The target is a CheW-like domain-containing protein from Desulfobulbus sp.

Target sequence: MNERGMDQAGNDRSDDVPSEEGQIGLENLIHTIDRDIFSALRQGGELETGVEGENIREYLGYFICFVLAGEAMAIPLSSVQEAGRLNILQKLPLLPDWIAGITLIRGEIVSVVNLERFLDKGRHDPGKGHPYLVIQSSDIKMAVTVDSIIGTRSLYRFDGERSDQDTEPDFSSRFVSGRAAYQERDSEKEIVFFDVQTFLSSQRLRNAATA

Starting binder sequence: SRTRKVRVEYPNGDILDFTPIVEGNTRTDTFIFTFKDKDGKTRTYEVVVTQESEDEDPDGGNVTLRVDRKFLN

Predicted complex (target, then binder):
């Protein structure tokens, strides 16, 4: 009895806590699973309930969606740990104004980034009850504040005008990477992708992490 | 309480199971991926997305959510 349990535990344990290189490999597996979820949804046909007629739109995947500065945005499932509402926000002195402070999430201290301020899109300061997303990669975990959390949505290719609108380029435009649509009630809503990898690797974010 | 299970069987024998469950203001999407690792051992990886809406309709927005990921074996 003990020998059988020891063998099972030993084998499972060796795969559960990978090294730093193994952690990167696990993140790639998660991305692959998210892509396979998208493929399965298309092959199963369930979420496409789409019109088999002339307007079958390309299904882009299953995303977590939110609103920031009045604009709907989407990020891949693999980048998100959770979304909730702040109950504690401890401000810290001598930091950039887009660092809102720290909070406590399930017993862990987590940095809170005011995403609206980080992107230079507004100056609203978060407080108790403000919505957030916890974004994580292999070596960075943080909460970013948003206007609201739409939730999970199936996204389709946007059939409207191209996104080359005549807007002034700004810092935030480097983090927006394409357009999609989702169905809400009886209407189609436009949404843009937020490039989490570019955000997490941005020089502005990394400079604050080393200060 | 609507649910529509989806199973995808890949040519290499891997399996993806997707189970969405809606109960009240809560939607739970469970994804289970079964595959063989590099040592030939069968592994099962689970992703559970749980979201709760402040509205009566879980697709109404204003949600909280968690994404729980773990190996089941």
């Amino acid at each position: 009895m003990n020998e059988r349990g020891m063998d099972q535990a030993g084998n499972d344990r060796s795969d559960d806590v990978p090294s730093e290189e193994g952690q990167i490999g696990l993140e790639n597996l998660i991305h692959t699973i998210d892509r396979d979820i998208f493929s399965a949804l298309r092959q199963g046909g369930e979420l496409e309930t789409g019109v088999e007629g002339e307007n079958i739109r390309e299904y882009l995947g299953y995303f977590i969606c939110f609103v920031l500065a009045g604009e709907a945005m989407a990020i891949p499932l693999s980048s998100v740990q959770e979304a909730g509402r702040l109950n504690i926000l401890q401000k810290l002195p001598l930091l950039p104004d887009w660092i809102a402070g720290i909070t406590l999430i399930r017993g862990e201290i987590v940095s809170v980034v005011n995403l609206e301020r980080f992107l230079d899109k507004g100056r609203h300061d978060p407080g108790k009850g403000h919505p957030y997303l916890v974004i994580q990669s292999s070596d960075i975990k943080m909460a970013v504040t948003v206007d609201s959390i739409i939730g999970t949505r199936s996204l389709y290719r946007f059939d409207g005008e191209r996104s080359d609108q005549d807007t002034e380029p700004d810092f935030s435009s480097r983090f927006v990477s394409g357009r999609a649509a989702y169905q809400e009630r009886d209407s189609e809503k436009e949404i843009v992708f937020f490039d989490v990898q570019t955000f997490l690797s941005s020089q502005r974010l990394r400079n604050a992490a080393t200060a | 309480s609507r649910t529509r299970k989806v199973r995808v069987e890949y040519p290499n024998g891997d399996i993806l199971d997707f189970t969405p469950i809606v109960e009240g203001n809560t939607r739970t999407d469970t994804f289970i991926f079964t595959f063989k690792d590099k040592d030939g051992k069968t592994r099962t990886y689970e992703v559970v997305v749980t979201q709760e809406s402040e509205d009566e309709d879980p697709d109404g927005g204003n949600v909280t959510l968690r994404v729980d990921r773990k190996f089941l074996n």

All structures and effects on binding described here come from a structure prediction model, so they are presumably reasonable guesses rather than measurements.

## Trial 1: N73L

Asn73, the binder's last residue, lies in a loop and has no stable contact with the target. With leucine there, computed binding goes down sharply, and the model cannot place the binder reliably. The contacts do not explain so large an effect. The starting sequence remains the best design so far.

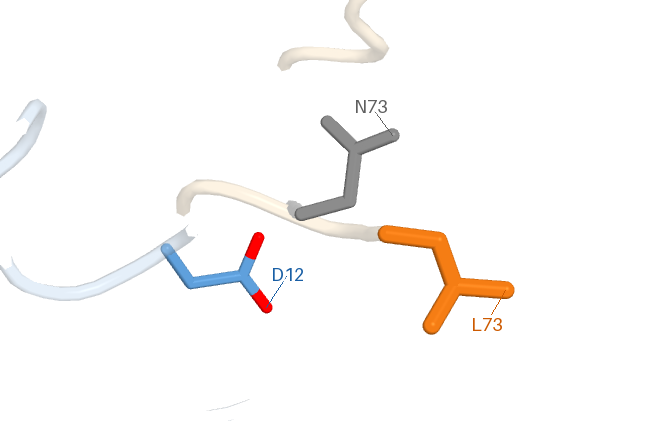
N73L near target Asp12, with the variant laid onto the earlier pose; the old side chain is gray, the new one orange and target residues blue. In every panel, a dashed line is a polar contact in that particular model; only those that persist from model to model count as bonds in the text.

## Trial 2: K5R

Lys5 sits in a loop near the binder's N-terminus, without any lasting hold on the target. Arginine performs about equally in silico and is not kept. It finds no partner either, which probably explains why exchanging one positive side chain for another matters little. Elsewhere, binder Arg69 stops packing against target Ile30, at no evident cost.

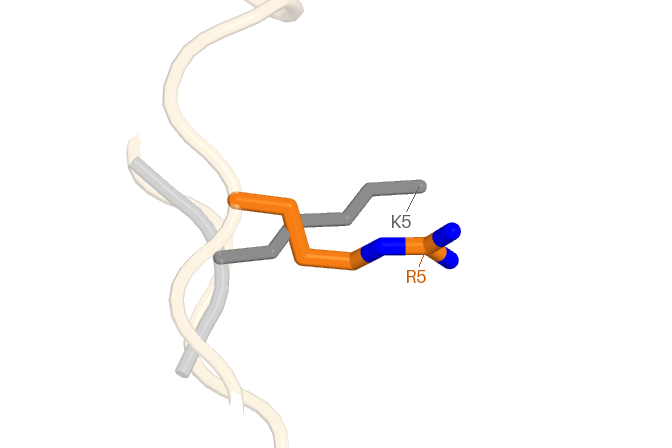
K5R, with no target residue close enough to be drawn.

## Trial 3: Q51R

Gln51, in the binder's fourth strand, rests against target Thr152 and hydrogen-bonds to both its backbone and its side chain. The arginine variant is strongly disfavored by the calculation and is dropped. No dependable pose emerges. A glutamine amide can both donate and accept hydrogen bonds, whereas arginine is longer, positive and only a donor, so it plausibly cannot reproduce the fit.

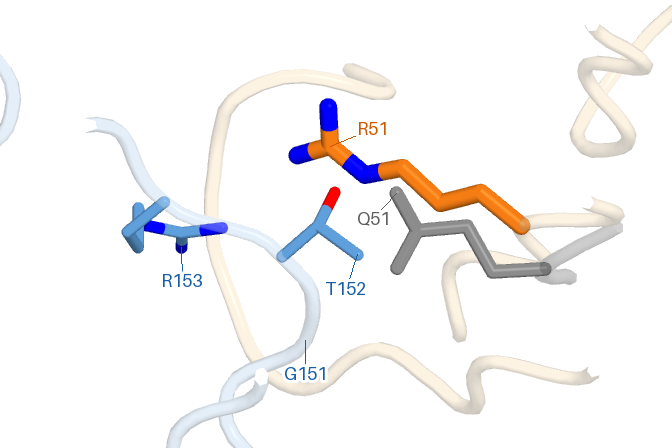
Q51R beside target Gly151, Thr152 and Arg153, with the variant laid onto the earlier pose.

## Trial 4: V67W

Val67, in the binder's fifth strand, packs against target Leu77 and Gln81 and forms a backbone-to-backbone hydrogen bond with Gln81. With tryptophan, the binder is predicted to bind far more weakly, so valine stays. The variant's placement is uncertain. A likely reason is that the large indole ring cannot fit where the two backbones approach so closely.

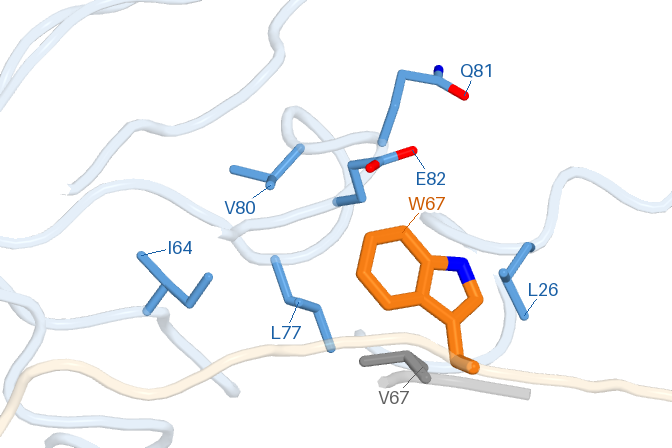
V67W among target Leu26, Ile64, Leu77, Val80, Gln81 and Glu82.

## Trial 5: V6Y

Val6, in the binder's first strand, only grazes target Glu46. Tyrosine leaves computed binding essentially unchanged and is not adopted. The ring makes no persistent contact, suggesting that added bulk alone gains nothing beside this acidic target loop.

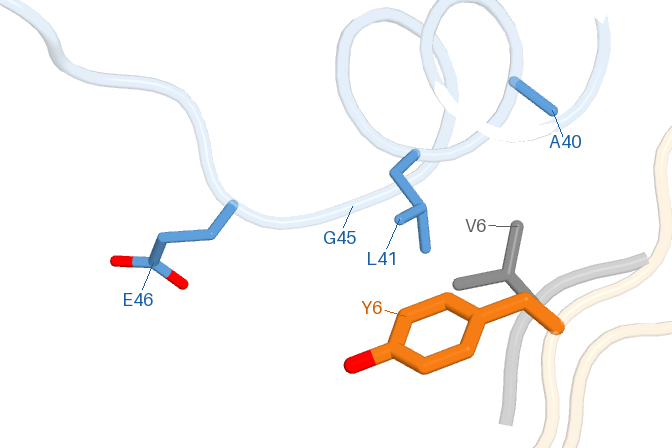
V6Y with target Ala40, Leu41, Gly45 and Glu46.

## Trial 6: R4Y

Binder loop residue Arg4 brushes target Leu47 and Thr49. The calculation has no real preference between it and tyrosine, so arginine stays. Tyr4 lightly touches target Glu46, and the pose shifts: binder Glu54 now packs against target Arg85, while binder Arg69 loses its packing on target Ile30. One marginal contact at position 4 seems to have replaced another.

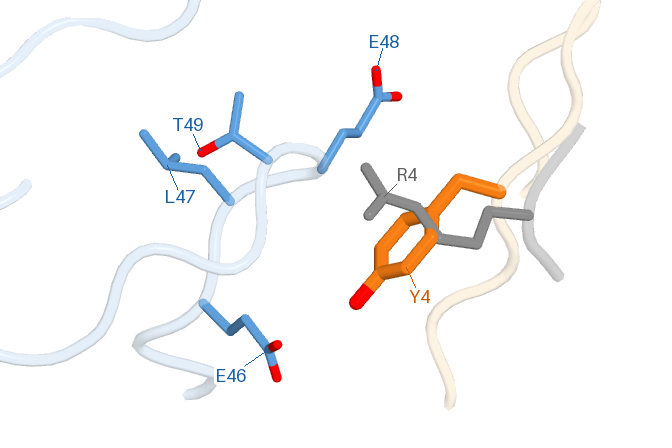
R4Y beside target Glu46, Leu47, Glu48 and Thr49.

## Trial 7: R69L

Arg69, in the binder's fifth strand, packs on target Ile30 and hydrogen-bonds to the backbone of target Leu77 and Val80. Leucine underperforms badly in silico and is discarded. The model no longer settles on a trustworthy complex. Leucine's side chain cannot donate hydrogen bonds, and these probably matter more than the Ile30 contact, which disappeared harmlessly in trials 2 and 6.

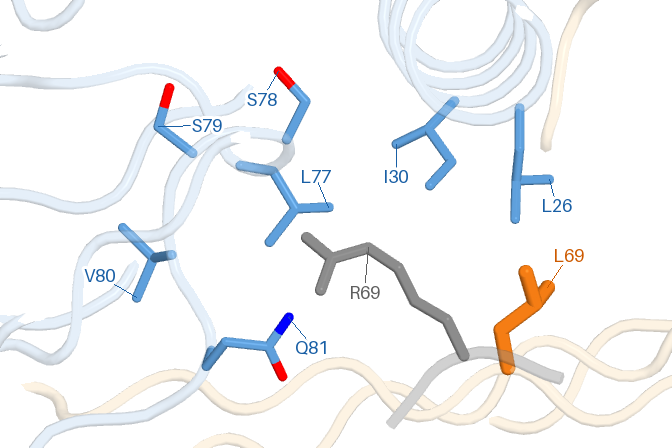
R69L near target Leu26, Ile30 and Leu77 through Gln81, with the variant laid onto the earlier pose.

## Trial 8: E54D

Glu54, in a binder loop, forms a salt bridge with target Arg85. After the mutation to aspartate, predicted binding holds roughly level, and the best design so far is unchanged. Asp54 makes the same salt bridge. The loop can apparently accommodate an acid that is one carbon shorter.

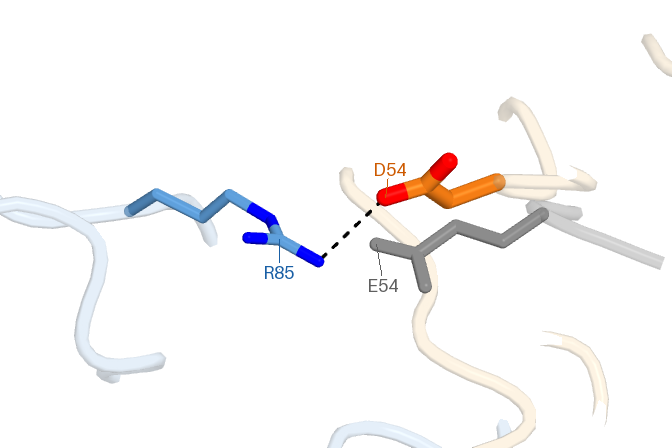
E54D with target Arg85.

## Trial 9: R66L

Arg66, in the binder's fifth strand, lies close to target Arg106, which carries the same charge. Computed binding falls steeply with leucine, and the mutation is rejected. The variant has no reliable docking position. Removing a repulsion would ordinarily be expected to help, so the contacts leave this result unexplained.

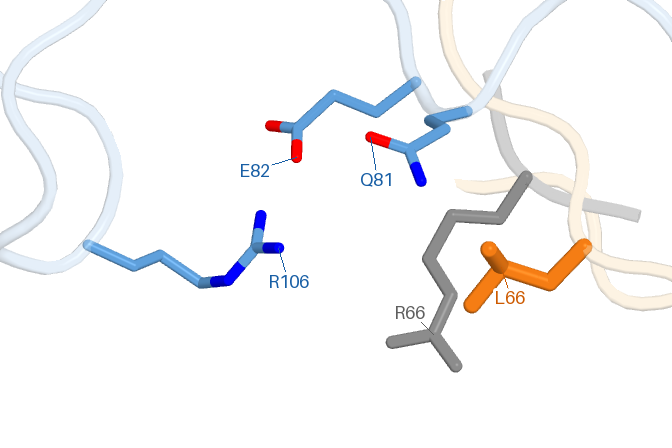
R66L with target Gln81, Glu82 and Arg106.

## Trial 10: L65M

Leu65, also in the binder's fifth strand, packs on target Ile64 and Ala83 and shares a backbone hydrogen bond with Ala83. Methionine is predicted to bind about as tightly and is not carried forward. It preserves all these interactions, although the pose shifts and binder Arg69 again leaves target Ile30. A flexible hydrophobic side chain of similar size appears to fill this space equally well.

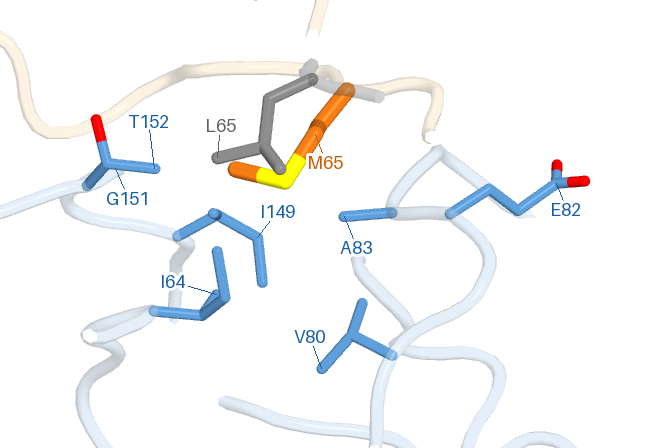
L65M among target Ile64, Val80, Glu82, Ala83, Ile149, Gly151 and Thr152.

## Trial 11: R69N

This mutation puts asparagine in place of binder Arg69, which touches target Ile30 and bonds to the backbone of target Leu77 and Val80. The calculation disfavors it heavily, and arginine is retained. As with leucine, the model is unsure where the binder belongs. Asparagine can donate hydrogen bonds but is short and neutral, so the two variants together suggest a need for arginine's reach, its charge or both.

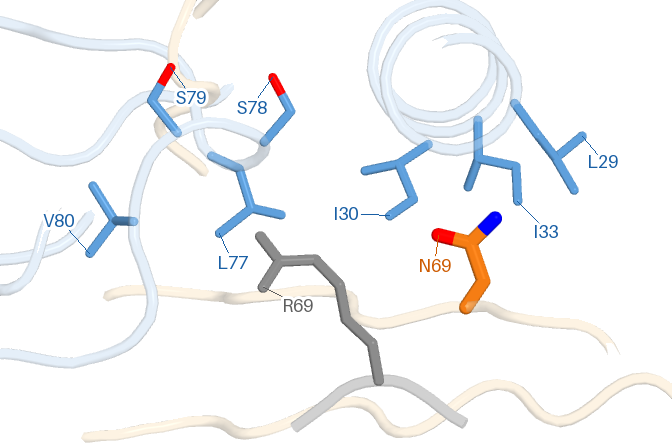
R69N near target Leu29, Ile30, Ile33 and Leu77 through Val80, with the variant laid onto the earlier pose.

## Trial 12: V67L

Leucine adds one carbon to binder Val67, which lies against target Leu77 and Gln81 and pairs with the Gln81 backbone. The variant is predicted to bind much more weakly and is set aside. In a shifted pose, Leu67 packs on target Ile64, Val80 and Glu82, and the bond to Gln81 is gone. Binder Thr64 also loses contact with target Gly84. Taken with tryptophan, this suggests that side chains larger than the compact, strand-favoring valine disturb the backbone pairing.

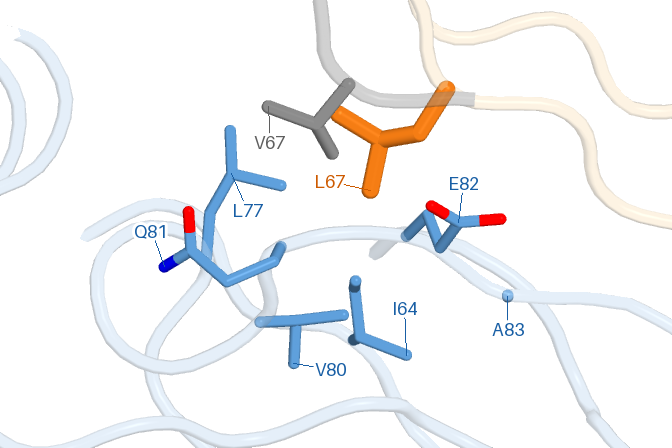
V67L among target Ile64, Leu77 and Val80 through Ala83.

## Trial 13: V6R

Arginine replaces Val6, the binder's first-strand residue that makes only glancing contact with target Glu46. Computed binding goes up, and this variant becomes the best design so far. Arg6 forms a salt bridge with target Glu48. Since tyrosine made no difference here, the gain probably comes from a positive charge on a side chain long enough to reach the acidic loop.

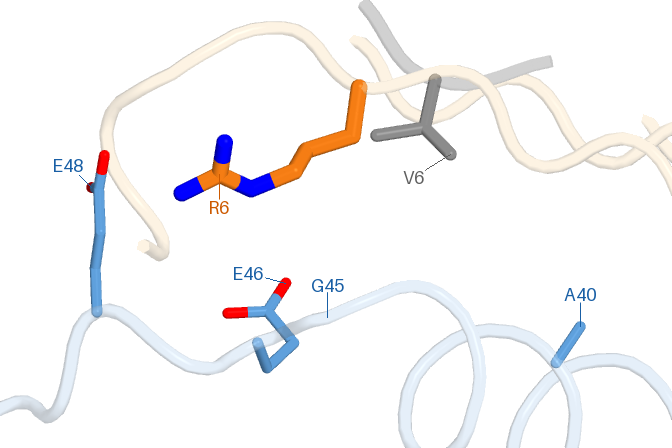
V6R with target Ala40, Gly45, Glu46 and Glu48.

## Trial 14: Y10Q

Tyr10, in the binder's first strand, packs on target Ala40 and hydrogen-bonds to its backbone. With glutamine there, the design outperforms the V6R variant in silico, and both mutations are carried forward. Gln10 still packs on Ala40 but hydrogen-bonds to target Gln43 instead. Binder Arg2 also gains packing against target Tyr62. The slimmer amide may suit this helix surface better, though the new Arg2 contact could contribute too.

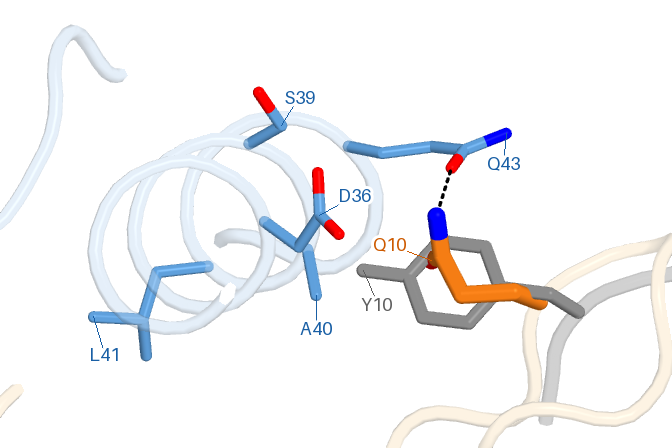
Y10Q with target Asp36, Ser39, Ala40, Leu41 and Gln43.

## Trial 15: N12Q

Asn12, in the loop after the binder's first strand, has no consistent target contact. Glutamine underperforms the best design so far by a wide margin in silico and is not kept. Gln12 just reaches target Leu29 and Asp36, and the pose shifts. Binder Phe35 gains packing on target Leu29, but binder Arg2 loses its packing on target Tyr62, its hydrogen bond to the backbone of target Thr152 and its proximity to target Arg153. Asparagine often supports tight turns, so the longer residue may reshape the loop and displace the binder.

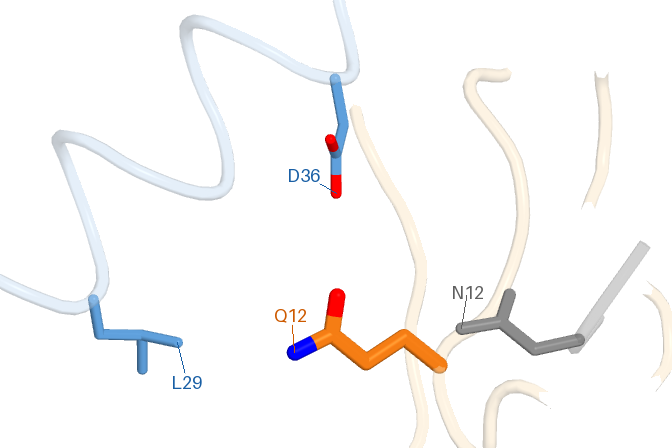
N12Q near target Leu29 and Asp36, with the old binder laid onto the new pose.

## The resulting design

The best design overall carries V6R and Y10Q. It is predicted to bind much more tightly than the start, with a confidently modelled interface.

Final binder sequence: SRTRKRRVEQPNGDILDFTPIVEGNTRTDTFIFTFKDKDGKTRTYEVVVTQESEDEDPDGGNVTLRVDRKFLN

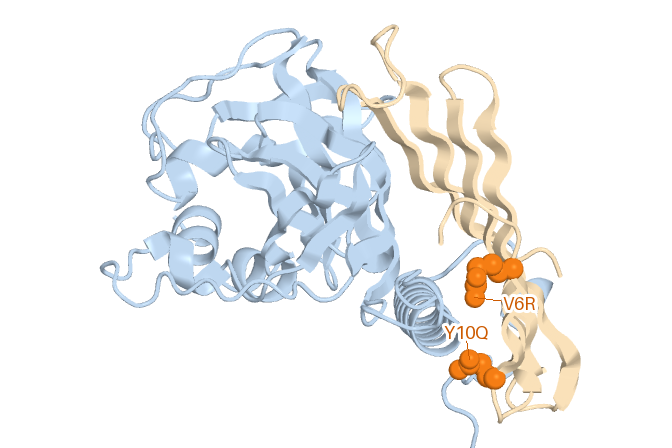
The final complex, with the target pale blue, the binder pale orange and the side chains that differ from the start as orange spheres.

## What this target wants

The predictions favor a binder strand paired with the target's backbone: binder Val63 with target Ile149, Leu65 with Ala83, and Val67 with Gln81. Binder position 65 accepts leucine or methionine, while position 67 favors valine over both larger residues tried. In the final model, binder Leu16, Phe31, Phe33, Phe35, Tyr45 and Phe71 cover the hydrophobic helical face formed by target Leu29, Ile30, Ile33, Ile37 and Leu41, though no trial varies them.

Among the polar contacts, the calculation favors binder Gln51 against target Thr152, and either acid at binder position 54 opposite target Arg85. It also favors binder Arg69, which bonds to the backbone of target Leu77 and Val80 and finally makes a salt bridge with target Asp34. The predicted gains come from the first strand, with binder Gln10 beside target Ala40 and Gln43, and binder Arg6 facing the acidic loop. In the final model, Arg6 pairs with target Glu46 rather than Glu48 and bonds to the backbone of target Gly44.

The predictions argue against enlarging binder Val67, shortening Arg69 to a neutral residue, or putting arginine at position 51. They also disfavor R66L, N12Q and N73L, so a binder residue that looks idle, or even repulsive, is not necessarily free to change.